# Side-chain substitutions in a nanobody designed against a Clostridium DUF1877 family protein

Target sequence: MNFYIGNSIEQLNVDDKNVELDDEMMEYLYSIKEKIPFVAFFTIDPYSDMVVEKNEISDIISMCDYVVKKQRLNDYDESEDIILAIRELNSLCQNALKQSKKIIVIGD

Starting nanobody sequence: QVQLVESGGGLVQAGGSLRLSCAASGSISGFAYLGWYRQAPGKQRELVAAISNNGFIKYADSVKGRFTISRDNAKNTVYLQMNSLKPGDTAVYYCNLIDLDDDDADDYWGQGTQVTVSS

Modelled complex:
């Protein structure tokens, strides 16, 4: 699942900077979702393409901060990889808000 | 630096209602997360309801449709309206606020309020 800054799927350049969360990372995050109070990330279907609106982006930023600061990722076998990916997602989402843009999610 | 005081707990018969309040000593408008947890004897503390600063609301499956979380930023207070109470809702209920603006997520917890639901 790939995350891009942009306002529409139709205008997306797939070579632009993006953050990837692979299937194993997504499976892990879904396995702990009941321990995470921030819900917008978990409304994303990993198998479809969608647009994430600005208020949802803010909630995703909070989820990213939460799981790192609360050490929710420490039980993942390669925890440094998922922590890096979540921090990169956080940075991408913050940059989208700074540009007054949305997030485009490209599923598998 | 923020102190939380829960109130509104008590003894109630099954099918009854209670409204919990969590009064904060300072502004709650800047917190990323406002939530209620509960803990029954011998069990882990569990999330009951949460409201984010972006307006997203989450309920535990066991309380969905019966409980409603709300906040009043002018009164610095978080509420939990509990309807159709069941004996399984018996627990100490804790208010929780999370600040994500510093290097560590700061958790603020109240001391808890007891809810007892009799059959």
């Amino acid at each position: 699942m790939n995350f891009y800054i942009g306002n529409s799927i139709e205008q997306l350049n797939v070579d632009d900077k993006n953050v990837e969360l692979d299937d194993e990372m997504m499976e892990y995050l879904y396995s702990i979702k009941e321990k995470i109070p921030f819900v917008a990330f978990f409304t994303i279907d990993p198998y479809s393409d969608m647009v994430v609106e600005k208020n949802e982006i803010s909630d995703i930023i909070s989820m990213c901060d939460y799981v790192v600061k609360k050490q929710r990722l420490n039980d993942y076998d390669e925890s440094e990889d998922i922590i890096l990916a979540i921090r990169e997602l956080n940075s991408l989402c913050q940059n989208a808000l700074k540009q007054s843009k949305k997030i485009i999610v490209i599923g598998d | 630096q923020v102190q939380l005081v829960e109130s509104g707990g008590g003894l109630v018969q099954a099918g009854g209602s209670l409204r919990l309040s969590c009064a904060a000593s300072g502004s709650i408008s800047g917190f990323a997360y406002l939530g209620w947890y509960r803990q029954a004897p011998g069990k882990q503390r569990e999330l009951v309801a949460a409201i984010s600063n972006n307006g997203f609301i989450k309920y535990a499956d066991s309380v969905k449709g019966r409980f409603t979380i709300s906040r009043d930023n002018a009164k610095n207070t978080v509420y939990l309206q509990m309807n159709s109470l069941k004996p399984g809702d018996t627990a100490v209920y804790y208010c929780n606020l999370i600040d994500l603006d510093d290097d560590d997520a700061d958790d603020y917890w109240g001391q808890g309020t007891q809810v007892t639901v009799s059959s």

The site on the target, a DUF1877 family protein from Clostridium, was largely helical. It included a hydrophobic stretch formed by P37, F38 and V39, a polar surface bearing E56, S58, D59 and S62, and a neighbouring patch where Y66 lay near the basic K69 and K70. The binder, a 119-residue nanobody (VHH), initially met this site with all three CDRs.

Residues are numbered sequentially along each chain, without an antibody numbering scheme. All structures and binding effects were computed rather than measured. Each round modified the working design, meaning the best one found up to that point, and was judged against it.

## Round 1: A to Y at position 32 and D to Q at position 102

The binder's A32, in CDR1, rested against target F38, while the backbone of D102, in CDR3, hydrogen-bonded to target K69. The pair of substitutions was annotated as affinity-reducing in the prediction. No reliable binding geometry emerged. Tyrosine may have been too bulky beside F38, but its effect could not be separated from that of the glutamine.

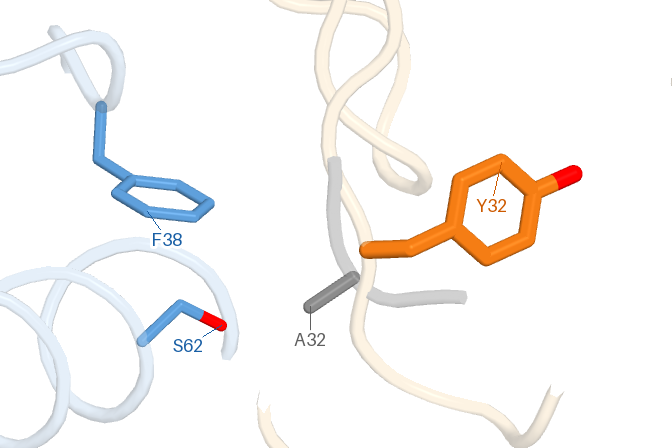
A to Y at position 32 near target F38 and S62, with the old side chain gray, the new one orange and target residues blue, as in all close-ups. The close-ups each come from a single predicted structure, whose polar contacts are dashed; some don't hold up in repeat predictions, and the text doesn't count them.

## Round 2: F to R at position 56 and A to Y at position 105

In CDR2, F56 lay against target V39, A40, E56 and D59, and in CDR3, A105 touched target K69. Under these substitutions, predicted affinity moved downward. The complex could not be modelled with confidence. Arginine might have complemented the nearby acids, yet it removed an aromatic face from V39; the enlargement at position 105 could also have been responsible.

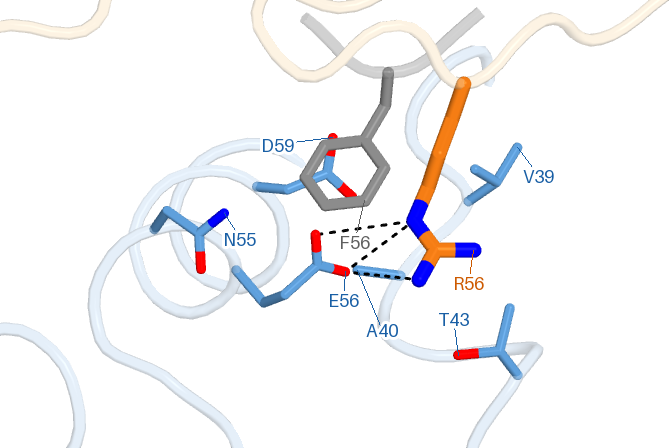
F to R at position 56, with target V39, A40, T43, N55, E56 and D59.

## Round 3: F to I at position 56 and D to G at position 107

Here the binder's F56, with its contacts around target V39, was replaced together with CDR3 residue D107, which formed a salt bridge with target K70. The variant was likely a poorer binder than the working design, according to the prediction. Its placement was uncertain. Isoleucine lacks a flat ring and glycine cannot pair with lysine, so either loss could have mattered.

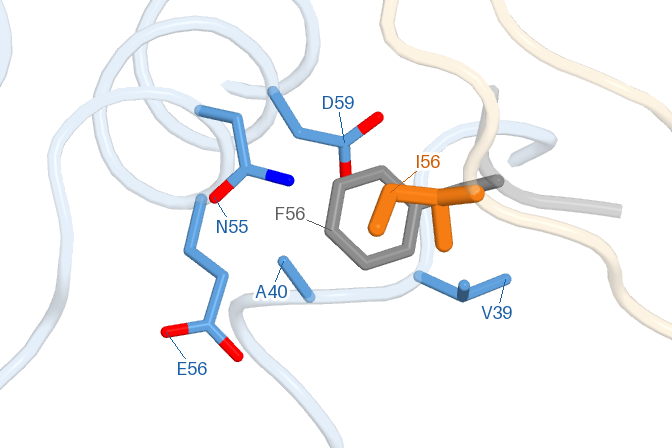
F to I at position 56, with target V39, A40, N55, E56 and D59.

## Round 4: S to A at position 52

S52, in CDR2, touched target F38 and hydrogen-bonded to target D59. The computed annotation for this substitution was affinity-reducing, and no dependable pose was found. Because alanine differs from serine only by the missing hydroxyl, that group probably helped to hold CDR2 against D59.

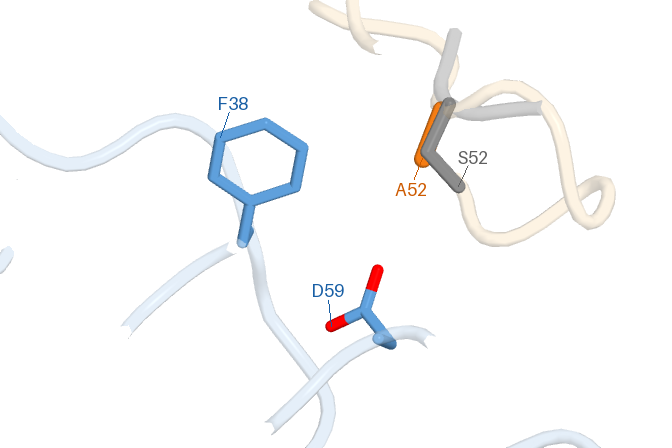
S to A at position 52, with target F38 and D59.

## Round 5: L to F at position 100

The CDR3 residue L100 nestled against target F38, S62 and D65, and its backbone hydrogen-bonded to K69. With phenylalanine in its place, modelled affinity fell. The nanobody no longer had a well-defined position on the target. The larger, rigid ring may not have fitted the space that leucine occupied.

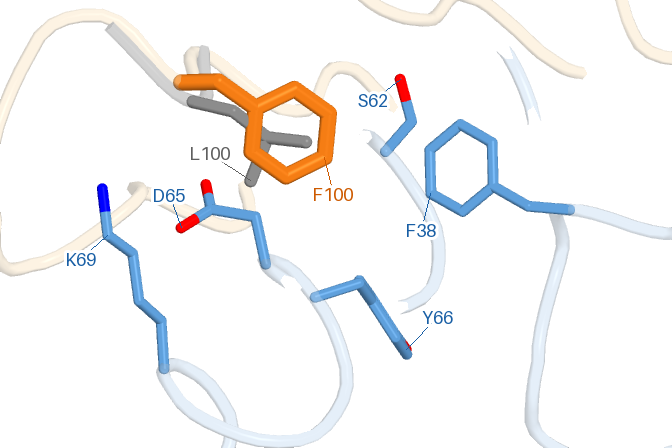
L to F at position 100, with target F38, S62, D65, Y66 and K69.

## Round 6: F to N at position 56

This round changed only the binder's F56, which spanned target V39, A40, E56 and D59. The asparagine variant was predicted to bind less well than the working design, and it lacked a credible pose. This isolated result, consistent with the arginine and isoleucine variants, suggested that the position needed a broad aromatic surface despite its acidic neighbours.

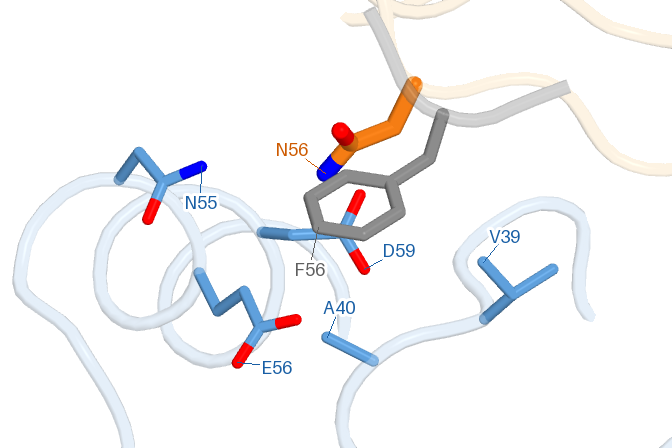
F to N at position 56, with target V39, A40, N55, E56 and D59.

## Round 7: D to N at position 102

The binder's D102 engaged target K69 through its backbone. The substitution was predicted to be affinity-neutral and was not retained. N102 kept the hydrogen bond, and binder K58 gained a contact with target P37. A main-chain interaction plausibly had little need of the side chain's charge.

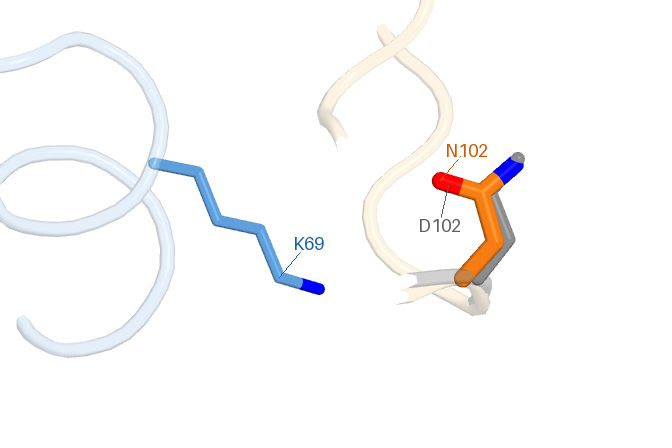
D to N at position 102, with target K69.

## Round 8: D to F at position 107

D107 was the binder's salt-bridge partner for target K70. Under this substitution, computed affinity declined. No trustworthy model of the complex resulted. Phenylalanine, like the earlier glycine, removed the carboxylate, which pointed to the charge pair as a probable anchor for CDR3.

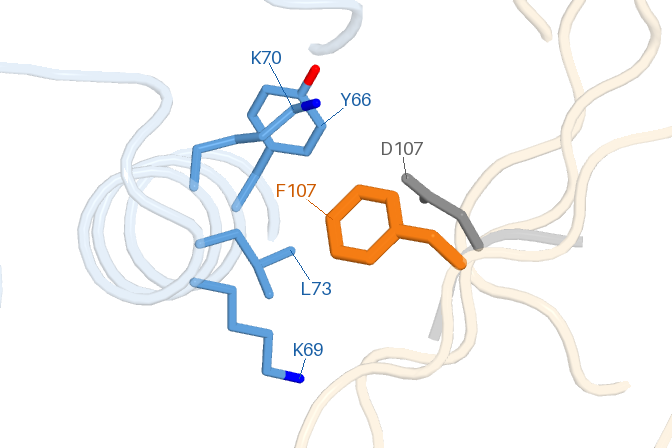
D to F at position 107, with target Y66, K69, K70 and L73.

## Round 9: N to W at position 54

N54, in CDR2, lay against target S58. The tryptophan variant was predicted to be roughly on par with the working design and was set aside. W54 reached target S58, D59 and S62, but binder S52 lost both its contact with F38 and its hydrogen bond to D59. The gain and the loss may have cancelled.

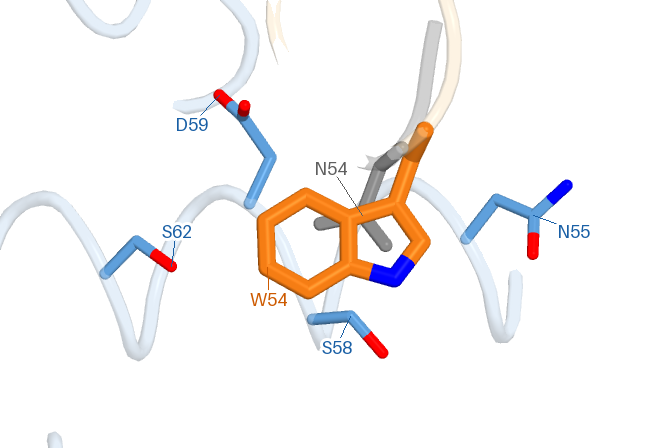
N to W at position 54, with target N55, S58, D59 and S62.

## Round 10: A to S at position 32

The methyl group of binder A32 met target F38. The prediction classed serine as affinity-neutral, leaving the working design unchanged. S32 only grazed F38, which suggested that this contact contributed little and that another small residue could be accommodated.

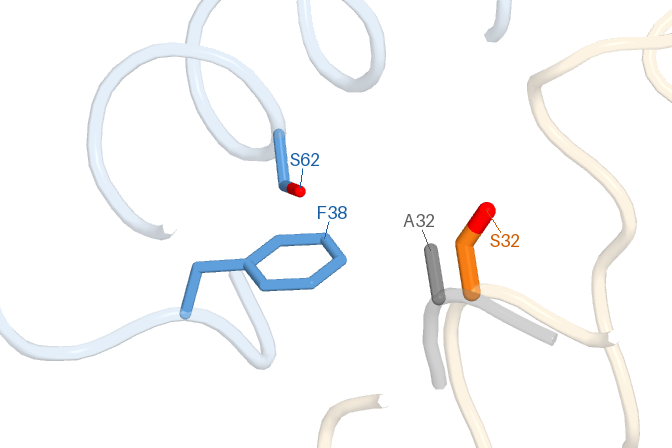
A to S at position 32, with target F38 and S62.

## Round 11: L to D at position 100 and D to W at position 104

Within CDR3, L100 contacted target F38, S62, D65 and K69, whereas D104 merely brushed K69. With both replaced, predicted affinity moved downward. The binding mode was left unresolved. A carboxylate beside F38 and the acidic D65 would be expected to be unfavourable, although the tryptophan may have contributed.

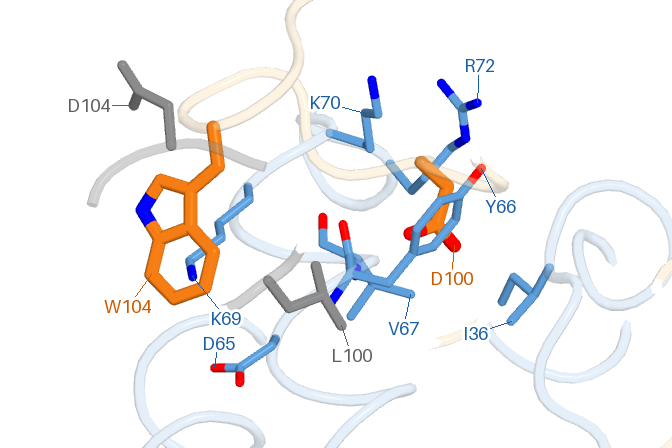
L to D at position 100 and D to W at position 104, laid onto the earlier design's pose, with target I36, D65, Y66, V67, K69, K70 and R72.

## Round 12: L to I at position 100

Binder L100, seated between target F38, S62 and D65, was exchanged for its isomer. The result was modelled as a poorer binder than the working design, with no convincing pose. Isoleucine is similarly hydrophobic but branches closer to the backbone. Taken with the phenylalanine and aspartate variants, this implied a requirement for leucine's particular shape.

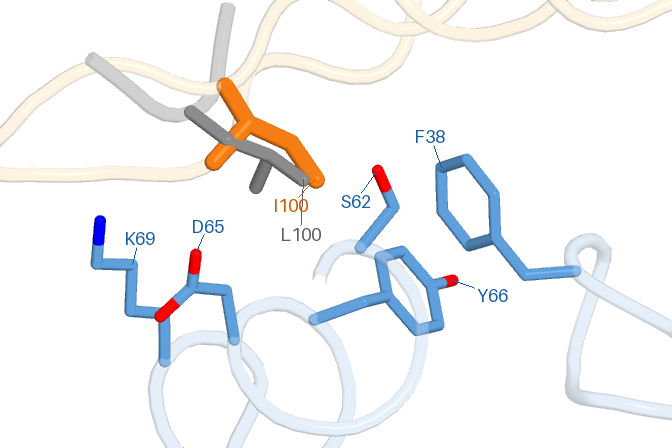
L to I at position 100, with target F38, S62, D65, Y66 and K69.

## Round 13: D to F at position 103

D103, in CDR3, made only a glancing contact with target K69. The computed effect of the substitution was affinity-reducing, and the complex was poorly defined. So marginal a contact did not explain the result; an altered loop conformation was one possibility.

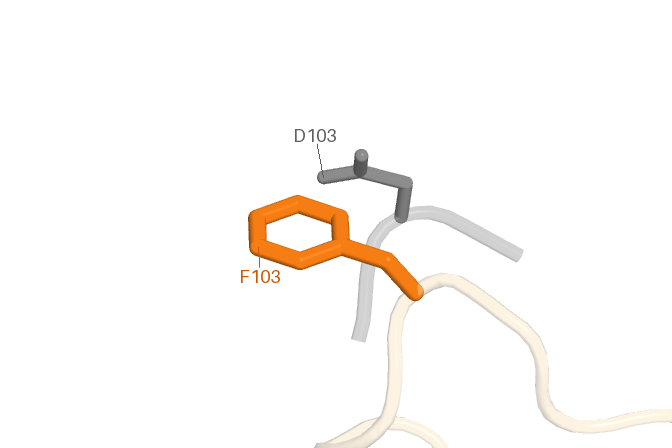
D to F at position 103, with no target residue close enough to be drawn.

## Round 14: G to S at position 30 and D to T at position 101

Neither G30 in CDR1 nor D101 in CDR3 had a persistent contact with the target. Under the two substitutions, predicted affinity moved upward, and the variant became the working design. The new residues also made no lasting contact, but binder A105 now touched target K70. The benefit was presumably indirect, perhaps through loop conformation, and could not be assigned to either change alone.

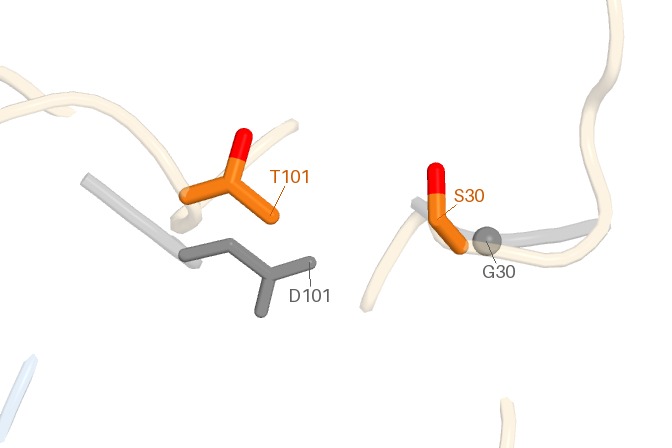
D to T at position 101 and G to S at position 30, with no target residue close enough to be drawn.

## Round 15: I to L at position 98

In the new working design, CDR3 residue I98 lay against target P37 and Y66. The leucine variant was predicted to be a better binder and was carried forward. L98 contacted F38 and Y66. Elsewhere, binder N54 met target D59, and binder K58 formed hydrogen bonds to the backbone of target K33 and I36. Moving the branch point outward may have improved the fit against the aromatic rings and let CDR2 settle.

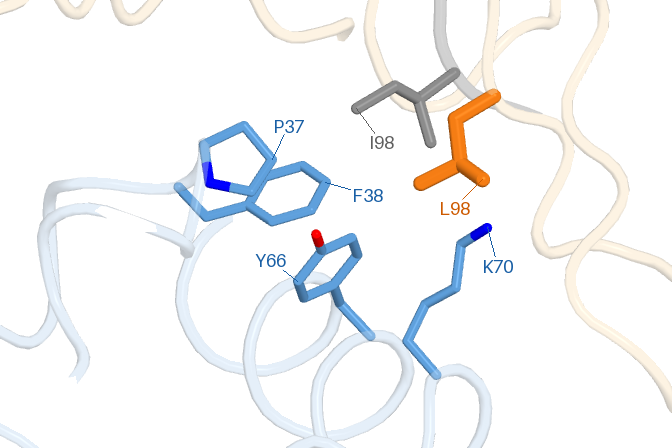
I to L at position 98, with target P37, F38, Y66 and K70.

## Round 16: F to R at position 31

F31, in CDR1, had no consistent contact with the target. The substitution was annotated as strongly affinity-reducing in the prediction, and no reliable pose remained. Direct contacts offered no explanation. The phenylalanine may have supported the loop from within, a role poorly suited to a charged side chain.

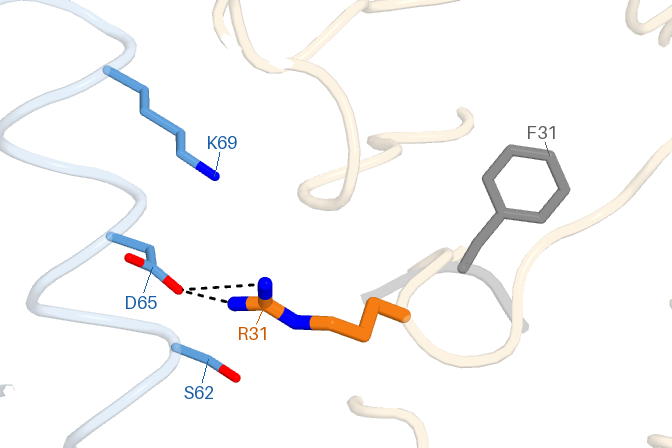
F to R at position 31, with target S62, D65 and K69.

## Round 17: Y to A at position 33

The CDR1 residue Y33 rested on target P37 and F38. With alanine there, predicted affinity rose sharply, and the substitution was kept. A33 still touched both residues. Binder K58 gained contact with target I36, L100 with D65, and the backbone of D99 hydrogen-bonded to K70, while the contacts of binder A32 with F38 and F56 with A40 disappeared. The tyrosine had probably crowded P37 and F38, so that its removal allowed the surrounding loops to seat more closely.

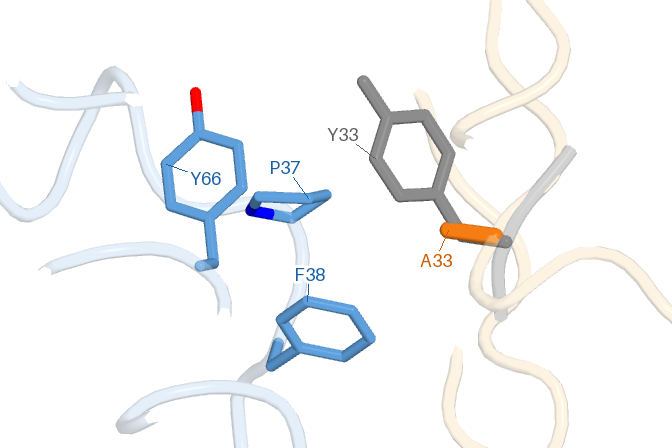
Y to A at position 33, with target P37, F38 and Y66.

## The resulting design

The best design overall came from round 17 and carried G to S at position 30, Y to A at position 33, I to L at position 98 and D to T at position 101. It was predicted to bind far better than the starting nanobody, with a confidently modelled interface.

Final sequence: QVQLVESGGGLVQAGGSLRLSCAASGSISSFAALGWYRQAPGKQRELVAAISNNGFIKYADSVKGRFTISRDNAKNTVYLQMNSLKPGDTAVYYCNLLDLTDDDADDYWGQGTQVTVSS

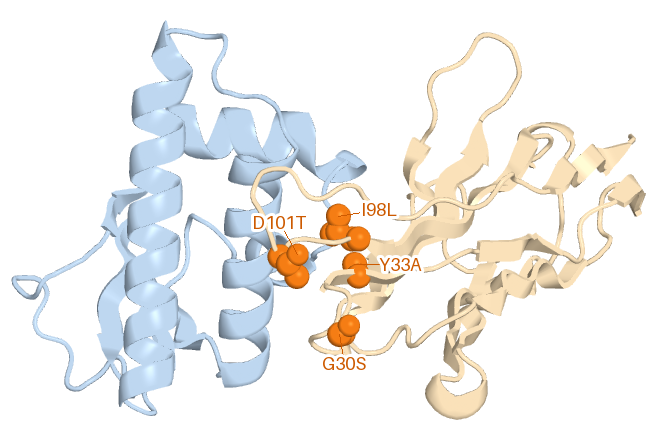
The final complex, with the target pale blue, the binder pale orange and the side chains that differ from the start shown as orange spheres.

## What the target wants from a binder

The predictions favoured a close fit around target P37 and F38, with alanine at binder position 33 and leucine at positions 98 and 100, both leucines also reaching Y66. Framework L47 and CDR2 A50 completed the surface against P37, although neither was varied.

In CDR2, the models favoured phenylalanine at position 56 over target V39 and a serine hydroxyl at position 52 directed towards D59. Binder N54 added hydrogen bonds to target S58, D59 and S62, and binder K58 bonded to the backbone of K33 and I36. Target K69 and K70 were engaged by the CDR3 backbone, with aspartate preferred at position 107 to pair with K70.

The predictions argued against tyrosine at position 33, isoleucine at 98, reshaping L100, and removing the ring at 56, the hydroxyl at 52 or the charge at 107. Serine at 32, tryptophan at 54 and asparagine at 102 were tolerated without gain. Binder D61 remained near the like-charged target E34, a possible liability that went untested. Finally, residues with little or no target contact still mattered in the models, which favoured keeping F31 and D103 and adopting S30 and T101 together.